# A minibinder against a GyrI-like domain-containing protein

The target is a GyrI-like domain-containing protein from Streptomyces.

Target sequence: LGRTQLAVEALRELLDPEAERTAALDVMPAQQVFAVSLDVPEGADLSWYDSAMRDLDAAAGRRPVLPAGGRYEHELFTEGHGRATVYLPADVPLPPGAPDTVRELRLPRRTAVVATHLGPHDDLDLTYGAVGSFAARNGLRAQSIVEEVYLVGPRDTDEPDRWRTLVAWLVEPDAD

Starting binder sequence: MSVKEKEELYSELVEVLKEIIEFMEENGFDEEEIKELKELLEELEERRDTYRLTDLFVKWRFGR

Folding the sequences together gives this model.
């Protein structure tokens, strides 16, 4: 009986031996953005993202180049379809003539497990693994929203080894 | 180890622990030991669910 408890505890330590060093709990500040929100249908390719980003670029102009982000609600991955928001930081009102798809939005202050991924997106799933392990080991309940911020992305360079992507999995504040 | 592999291992651990707890309840084992295993079960289920959700995101995001 006690051996069963010890065995399970030993397996748990083997699976999650420590908090992931590349992940941390952090607070993302509230932020004004230009945003395109849409319902992404099951099986969609990435053309919706490309289209949203073109509209955002038209609204914001290309200078200065500020990091784009994506905000993904959990139905996208639990149901295969759901709400996505593509956004750019904004410090001015939306200009007249911006595409009708673009809205002003204020992202709330939010607590997240964050990690910064360097390089190509081929192994970005490992960074999500680190975020998940951090949340699991620390008893944090992952909420329904994942954000990605492309600190250095394809809009900035065509050298994937230079890309830097912030991954943020939102969690409930004060979940110990 | 991948997120999928972690989810799979935690899922197996959860199922095994459930069977052990059921056996202990049916055979009149010490209630405090059963309570401790149930608390561990809840923790393992939370870890499993976190990895499951993470794996689902990875599948959606990367098509894997």
């Amino acid at each position: 009986l006690g051996r069963t408890q010890l065995a399970v505890e030993a397996l748990r330590e083997l699976l999650d031996p420590e908090a992931e060093r590349t992940a941390a709990l952090d607070v993302m500040p509230a932020q004004q953005v230009f945003a395109v929100s849409l319902d992404v249908p099951e099986g969609a390719d990435l053309s919706w993202y490309d289209s949203a980003m073109r509209d955002l670029d038209a609204a914001a102009g290309r200078r200065p180049v500020l990091p784009a982000g994506g905000r993904y609600e959990h139905e996208l991955f639990t149901e295969g379809h759901g709400r996505a928001t593509v956004y750019l930081p904004a410090d001015v009102p939306l200009p007249p003539g911006a595409p009708d798809t673009v809205r002003e939005l204020r992202l709330p202050r939010r607590t997240a497990v964050v990690a910064t991924h360097l390089g190509p997106h081929d192994d970005l799933d490992l960074t999500y693994g680190a975020v998940g392990s951090f949340a699991a080991r620390n008893g944090l309940r992952a909420q329904s929203i994942v954000e990605e911020v492309y600190l250095v992305g394809p809009r900035d360079t065509d050298e994937p080894d230079r890309w830097r992507t912030l991954v943020a999995w939102l969690v409930e504040p004060d979940a110990d | 180890m991948s997120v999928k592999e972690k989810e799979e291992l935690y899922s197996e651990l959860v199922e095994v622990l459930k069977e052990i707890i059921e056996f202990m309840e049916e055979n009149g084992f010490d209630e405090e030991e059963i309570k401790e295993l149930k608390e561990l079960l809840e923790e393992l289920e939370e870890r499993r669910d976190t990895y499951r959700l993470t794996d689902l995101f990875v599948k959606w995001r990367f098509g894997r």

All structures here are computer models of the binder–target complex, and all binding outcomes are predictions, not measurements.

## Along the binder's two helices

The M1→L/L56→I mutant's predicted grip on the target is looser than that of the starting design, our first reference. Binder M1 has no steady contact, whereas L56, in helix 2, rests against target F77 and T78. Isoleucine branches closer to the backbone and may fit there less well, but the mutant cannot be placed reliably enough to tell.

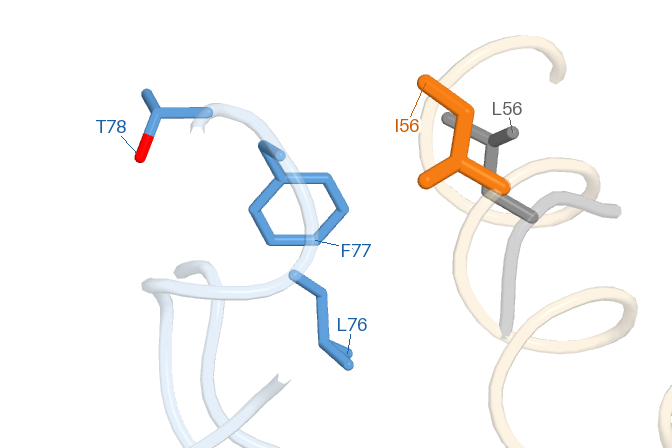
L56→I near target L76, F77 and T78, with the old side chain gray, the new one orange and target residues blue. In every panel, a dashed line is a polar contact in that particular model; the discussion ignores those that don't recur across predictions.

When L13→I/V16→I/T54→V is introduced into the reference, predicted binding improves. In helix 1, position 13 trades target L11 for L15, and position 16 still lacks a steady partner. In helix 2, V54 keeps threonine's contacts with target Y128 and W169. Exchanging a hydroxyl for a methyl plausibly suits those rings, although its contribution is not isolated. This mutant becomes the reference.

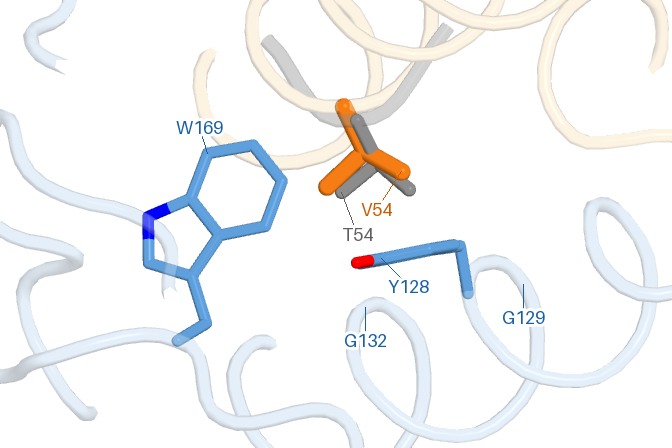
T54→V beside target Y128 and W169.

## Polar contacts on helix 2 and the tail

The V3→L/R47→F/R64→L mutant's computed binding falls far short of the reference. Binder V3 only grazes target G129, but both arginines form salt bridges: R47 with target D16, and R64, in the C-terminal tail, with target D125. R64 also hydrogen-bonds to the target's D122 backbone. No dependable arrangement emerges, perhaps because nonpolar side chains can supply none of these bonds.

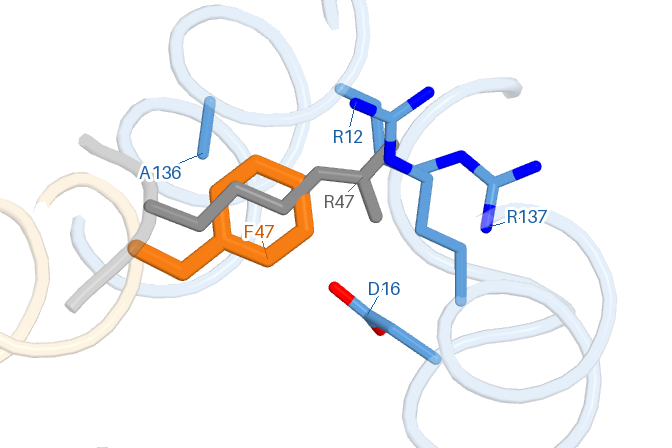
R47→F near target R12, D16, A136 and R137.

Following K6→T/E36→D/Y51→A, the complex shows impaired binding in the model. Binder K6 and Y51, on opposite helices, both hydrogen-bond to target S133, and Y51 also reaches target D16 and covers G132. Binder E36 has no steady contact. The mutant's position is uncertain, but the shorter side chains at 6 and 51 may leave this patch poorly covered.

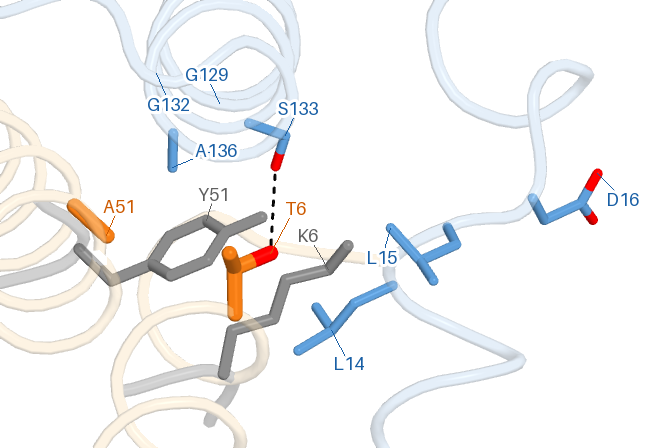
Y51→A and K6→T around target D16, G132 and S133.

Once Y51→M/R64→K is made, the predicted interaction is strengthened. M51 gives up tyrosine's hydrogen bonds but still lies against target G132, where the lack of a side chain may favor a flexible, nonpolar partner. K64 retains the bonds to target D122 and D125 and adds packing against D125, while binder V58 gains contact with target Y128. Both substitutions pass into the reference.

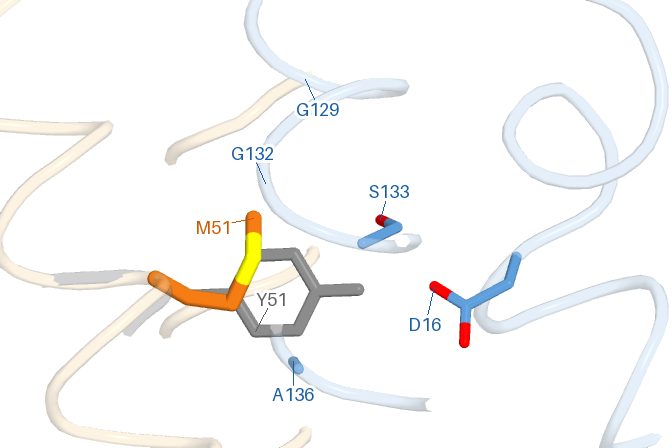
Y51→M near target D16, G132 and S133.

## The target's aromatic patch and its acidic edge

The L9→Q/L53→A mutant is expected to hold the target more loosely than the reference does. In helix 1, L9 lies against target L15, whereas polar Q9 merely brushes L14. In helix 2, A53 keeps target W169 but no longer reaches F77, and binder L56 loses target T78. Thinner hydrophobic packing on both helices is a likely cause.

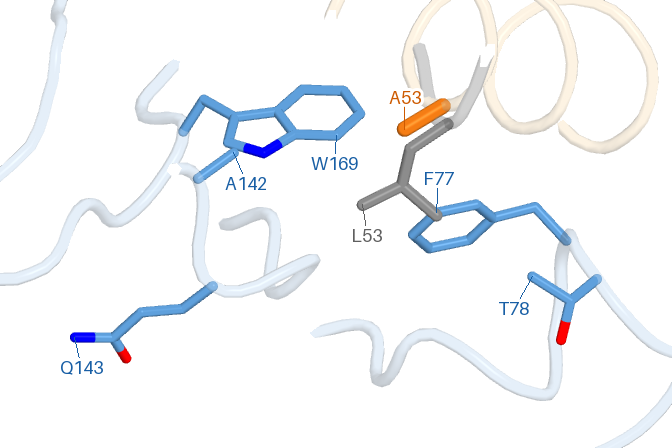
L53→A near target F77, T78 and W169.

Introducing V3→K/F57→I into the reference greatly weakens predicted binding. Binder V3 is peripheral, but F57, in helix 2, nestles among target Y72, F77, Y128, V146 and W169. The model finds no convincing fit for the mutant. A short, branched isoleucine probably cannot fill this largely aromatic pocket as a flat ring does.

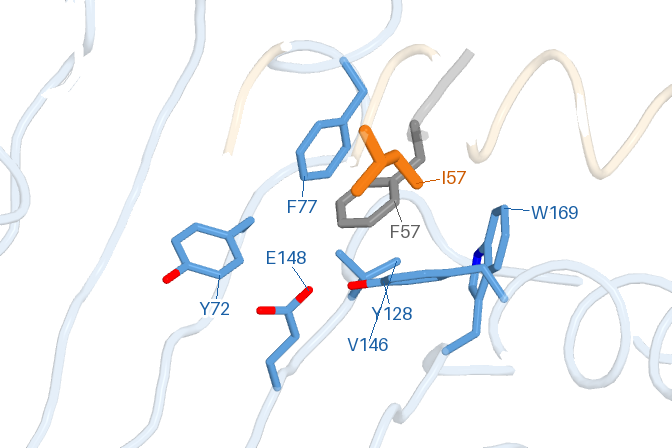
F57→I among target Y72, F77, Y128, V146 and W169.

The K6→M/V54→I/K64→R mutant's modeled binding greatly underperforms the reference. M6 touches target G129 but loses the hydrogen bond to S133. The larger I54 adds contact with target G132, while R64 has no steady partner. Since arginine bonded to target D122 and D125 in earlier designs, its detachment may reflect a shifted binder, possibly from crowding at 54.

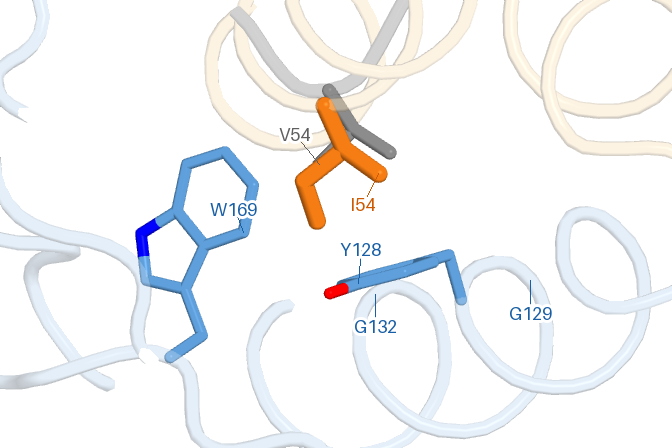
V54→I beside target Y128, G132 and W169.

Following V3→L/R47→P/K64→E, the complex is predicted to bind far more weakly. Binder V3 makes only glancing contacts, and R47 rests on target A136. Proline at 47 could distort helix 2, while glutamate at 64 turns an attraction to target D125 into a likely repulsion. Neither explanation can be checked, because the mutant's placement is unresolved.

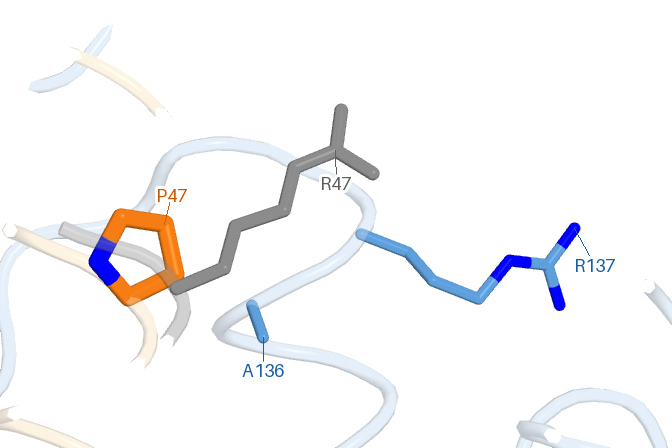
R47→P near target A136 and R137, with the mutant laid onto the earlier design's pose.

Once Y10→T/F57→M is made, the computed interaction is severely undermined. In helix 1, position 10 loses its faint contact with target D16. M57 keeps most of phenylalanine's neighbors but no longer meets target Y72. Although binder T50 and R61 gain packing on target W169 and E148, respectively, a flexible chain seems a poor replacement for the ring.

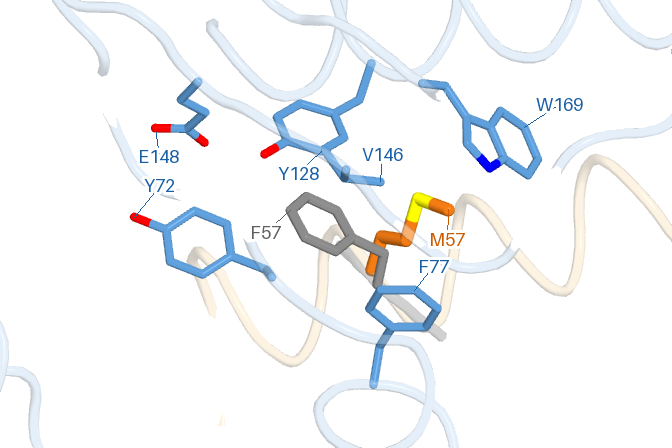
F57→M among target Y72, F77, Y128, V146 and W169.

The S2→T/F57→L mutant's predicted grip is far looser than before. Binder S2, near the N-terminus, only skims target L126, and the mutant has no trustworthy docking position. Isoleucine, methionine and leucine at 57 have each come with a second substitution, yet their shared outcome suggests that the pocket needs aromatic shape as well as hydrophobicity.

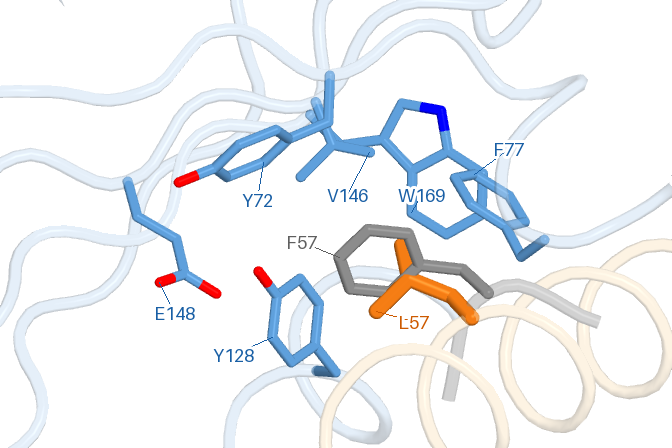
F57→L among target Y72, F77, Y128, V146 and W169.

When R61→H/K64→L is introduced, predicted binding drops sharply. Binder R61, at the end of helix 2, forms a salt bridge with target E148, as K64 does with target D125. Histidine is shorter and mostly neutral, and leucine is uncharged. Losing both charge pairs may explain why the model cannot settle on a bound arrangement.

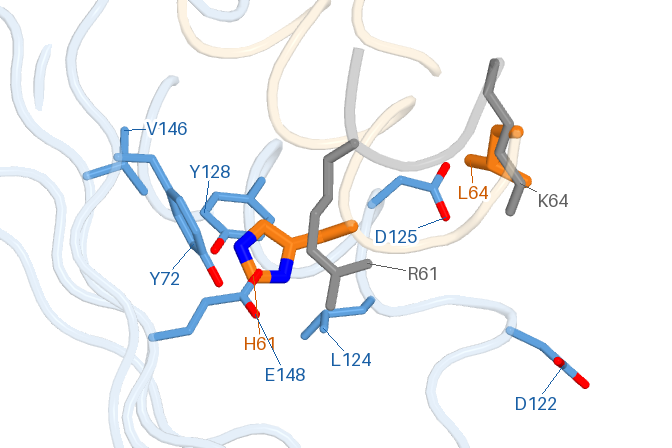
R61→H and K64→L near target D122, D125 and E148, with the mutant laid onto the earlier design's pose.

The Y10→F/F62→E/K64→E mutant's expected binding lies far below the reference's. Binder Y10 has little contact to lose, but F62, at the end of helix 2, covers target L124, D125 and Y128. The substitutions remove that ring and bring two negative charges toward target D122 and D125. Repulsion and lost packing are both plausible, though the mutant's geometry remains undetermined.

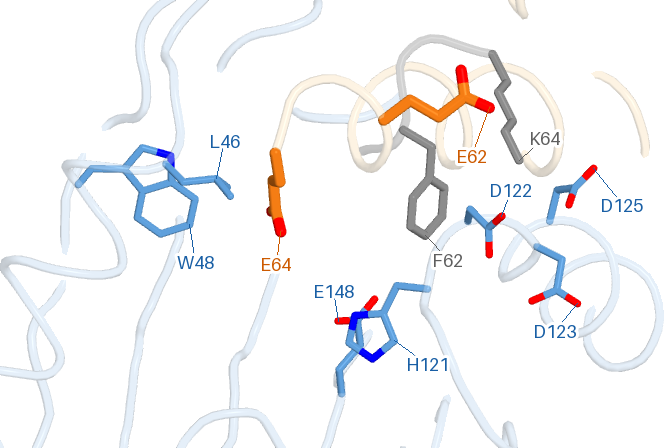
F62→E and K64→E near target D122, D123, D125 and E148.

## Helix 1 and the middle of helix 2

Following K6→Y/L9→W, the modeled complex shows impaired binding. In helix 1, Y6 lies against target G129 and S133 but lacks lysine's hydrogen bond, while W9 keeps leucine's contact with target L15. The added bulk apparently does not make up for the lost bond to S133, although either substitution could be responsible.

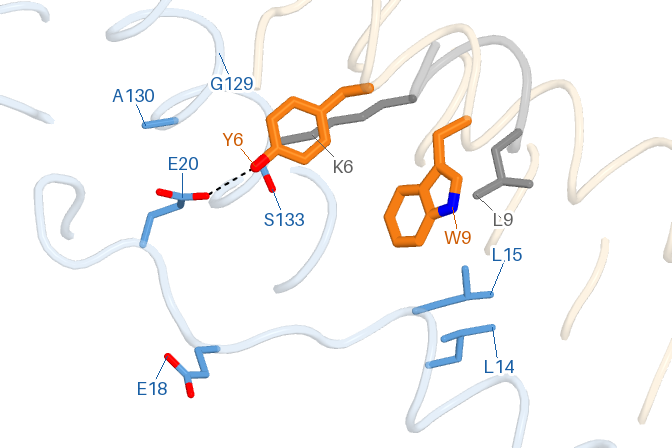
K6→Y and L9→W near target L15, G129 and S133.

Once E7→Y/T50→F is made, the predicted interaction is strengthened. Position 7, in helix 1, has no steady contact before or after. In helix 2, T50 touches only target A136, whereas F50 reaches target A135, L140, A142, W169 and V171. Filling this hydrophobic recess is the likeliest explanation, though the substitutions are not tested separately. Helix 1 also changes partners: K6 gains a hydrogen bond to the target's G129 backbone, and L9 moves from target L15 to A10. This mutant becomes the reference.

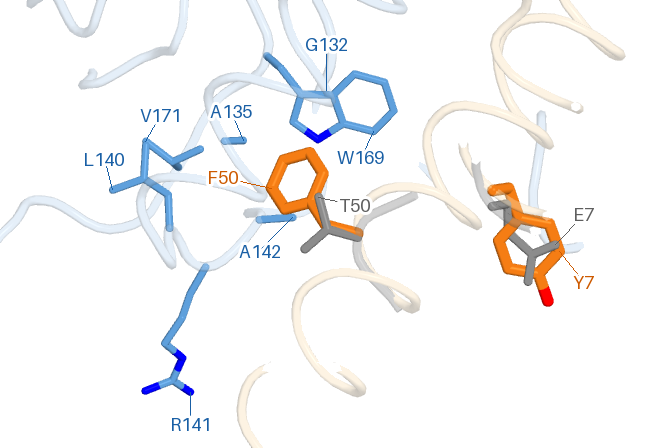
T50→F and E7→Y, with target A135, L140, A142, W169 and V171.

The M51→Y/L56→K mutant's computed grip is much looser than the reference's. Y51 hydrogen-bonds to target S133 again, and K56 still meets target F77 and T78, but now brings a charge to a largely nonpolar contact. Binder F50 loses target L140 and V171, and F62 loses target D125. The regained hydrogen bonding seems unable to offset poorer seating of helix 2.

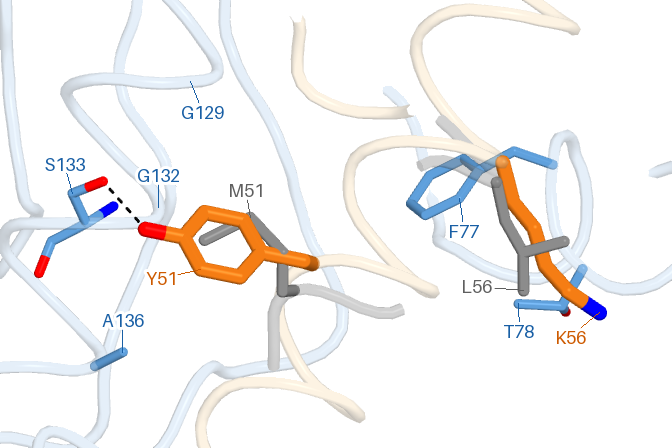
M51→Y and L56→K near target F77, T78, G132 and S133.

When L9→V/L56→H is introduced into the reference, predicted binding weakens. V9 keeps target A10 and exchanges L6 for L14, while binder I13 loses target A10. H56 retains target F77 but not T78. Like the isoleucine and lysine mutants, this one hints that leucine suits position 56, without isolating the effect.

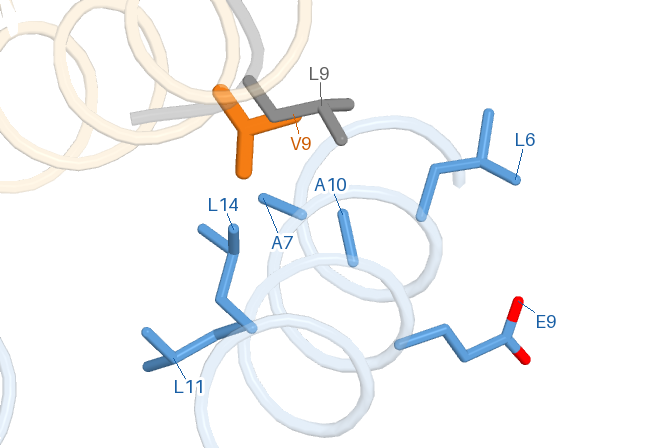
L9→V near target L6, A10 and L14.

The L9→A/E12→L mutant's predicted binding parallels the reference. In helix 1, A9 keeps target A10 but loses L6. L12 gives up glutamate's salt bridge with target R3 and instead lies against target R3, L6 and A7. The new packing may balance the losses, and the reference stays unchanged.

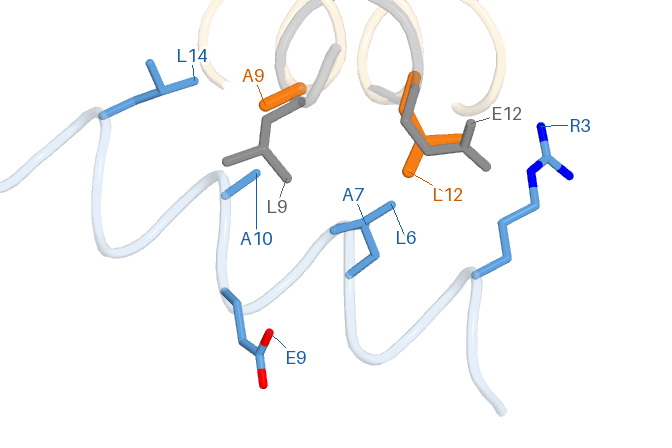
E12→L and L9→A near target R3, L6, A7 and A10.

Following Y10→K/V54→F, the complex shows severely impaired binding in the model. Binder Y10 now rests on target L14, a poor partner for a charged lysine, and V54 fits against target Y128 and W169. No credible placement is found for the mutant. As with isoleucine at 54, the extra bulk may exceed the space available.

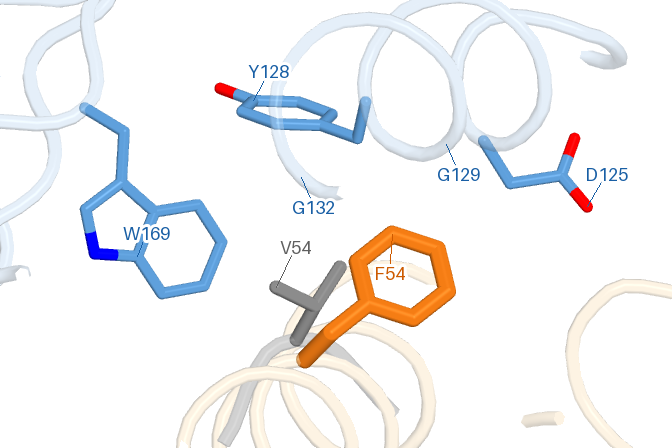
V54→F near target Y128, G132 and W169.

## What the target favors

The best design carries E7→Y/L13→I/V16→I/T50→F/Y51→M/T54→V/R64→K. It has a confidently modeled interface and is predicted to bind far better than the starting design.

Final binder sequence: MSVKEKYELYSEIVEILKEIIEFMEENGFDEEEIKELKELLEELEERRDFMRLVDLFVKWRFGK

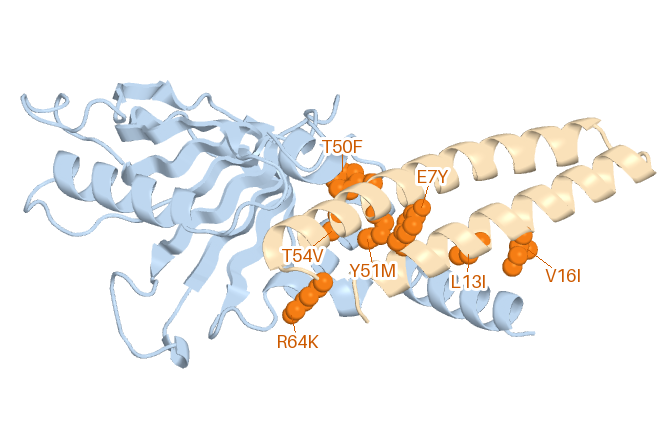
The final complex, with the target pale blue, the binder pale orange and side chains that differ from the start shown as orange spheres.

Because every mutant combines substitutions, the preferences at individual positions are inferences. The predictions favor a hydrophobic face on binder helix 2: F57 in the target's aromatic pocket, F50 in the recess by target L140 and V171, and a compact valine at 54 against target Y128 and W169. Around these, they favor leucines at 53 and 56, methionine at 51 and phenylalanine at 62.

Positive side chains suit the acidic edge, with binder R61 facing target E148 and K64 facing target D125. On helix 1, the predictions favor K6 hydrogen-bonding to target G129 and S133, and nonpolar residues at 9 and 13 against the target's N-terminal helix. They disfavor losing the ring at 57, enlarging 54, placing a charge at 56, and making the binder's C-terminal end neutral or acidic.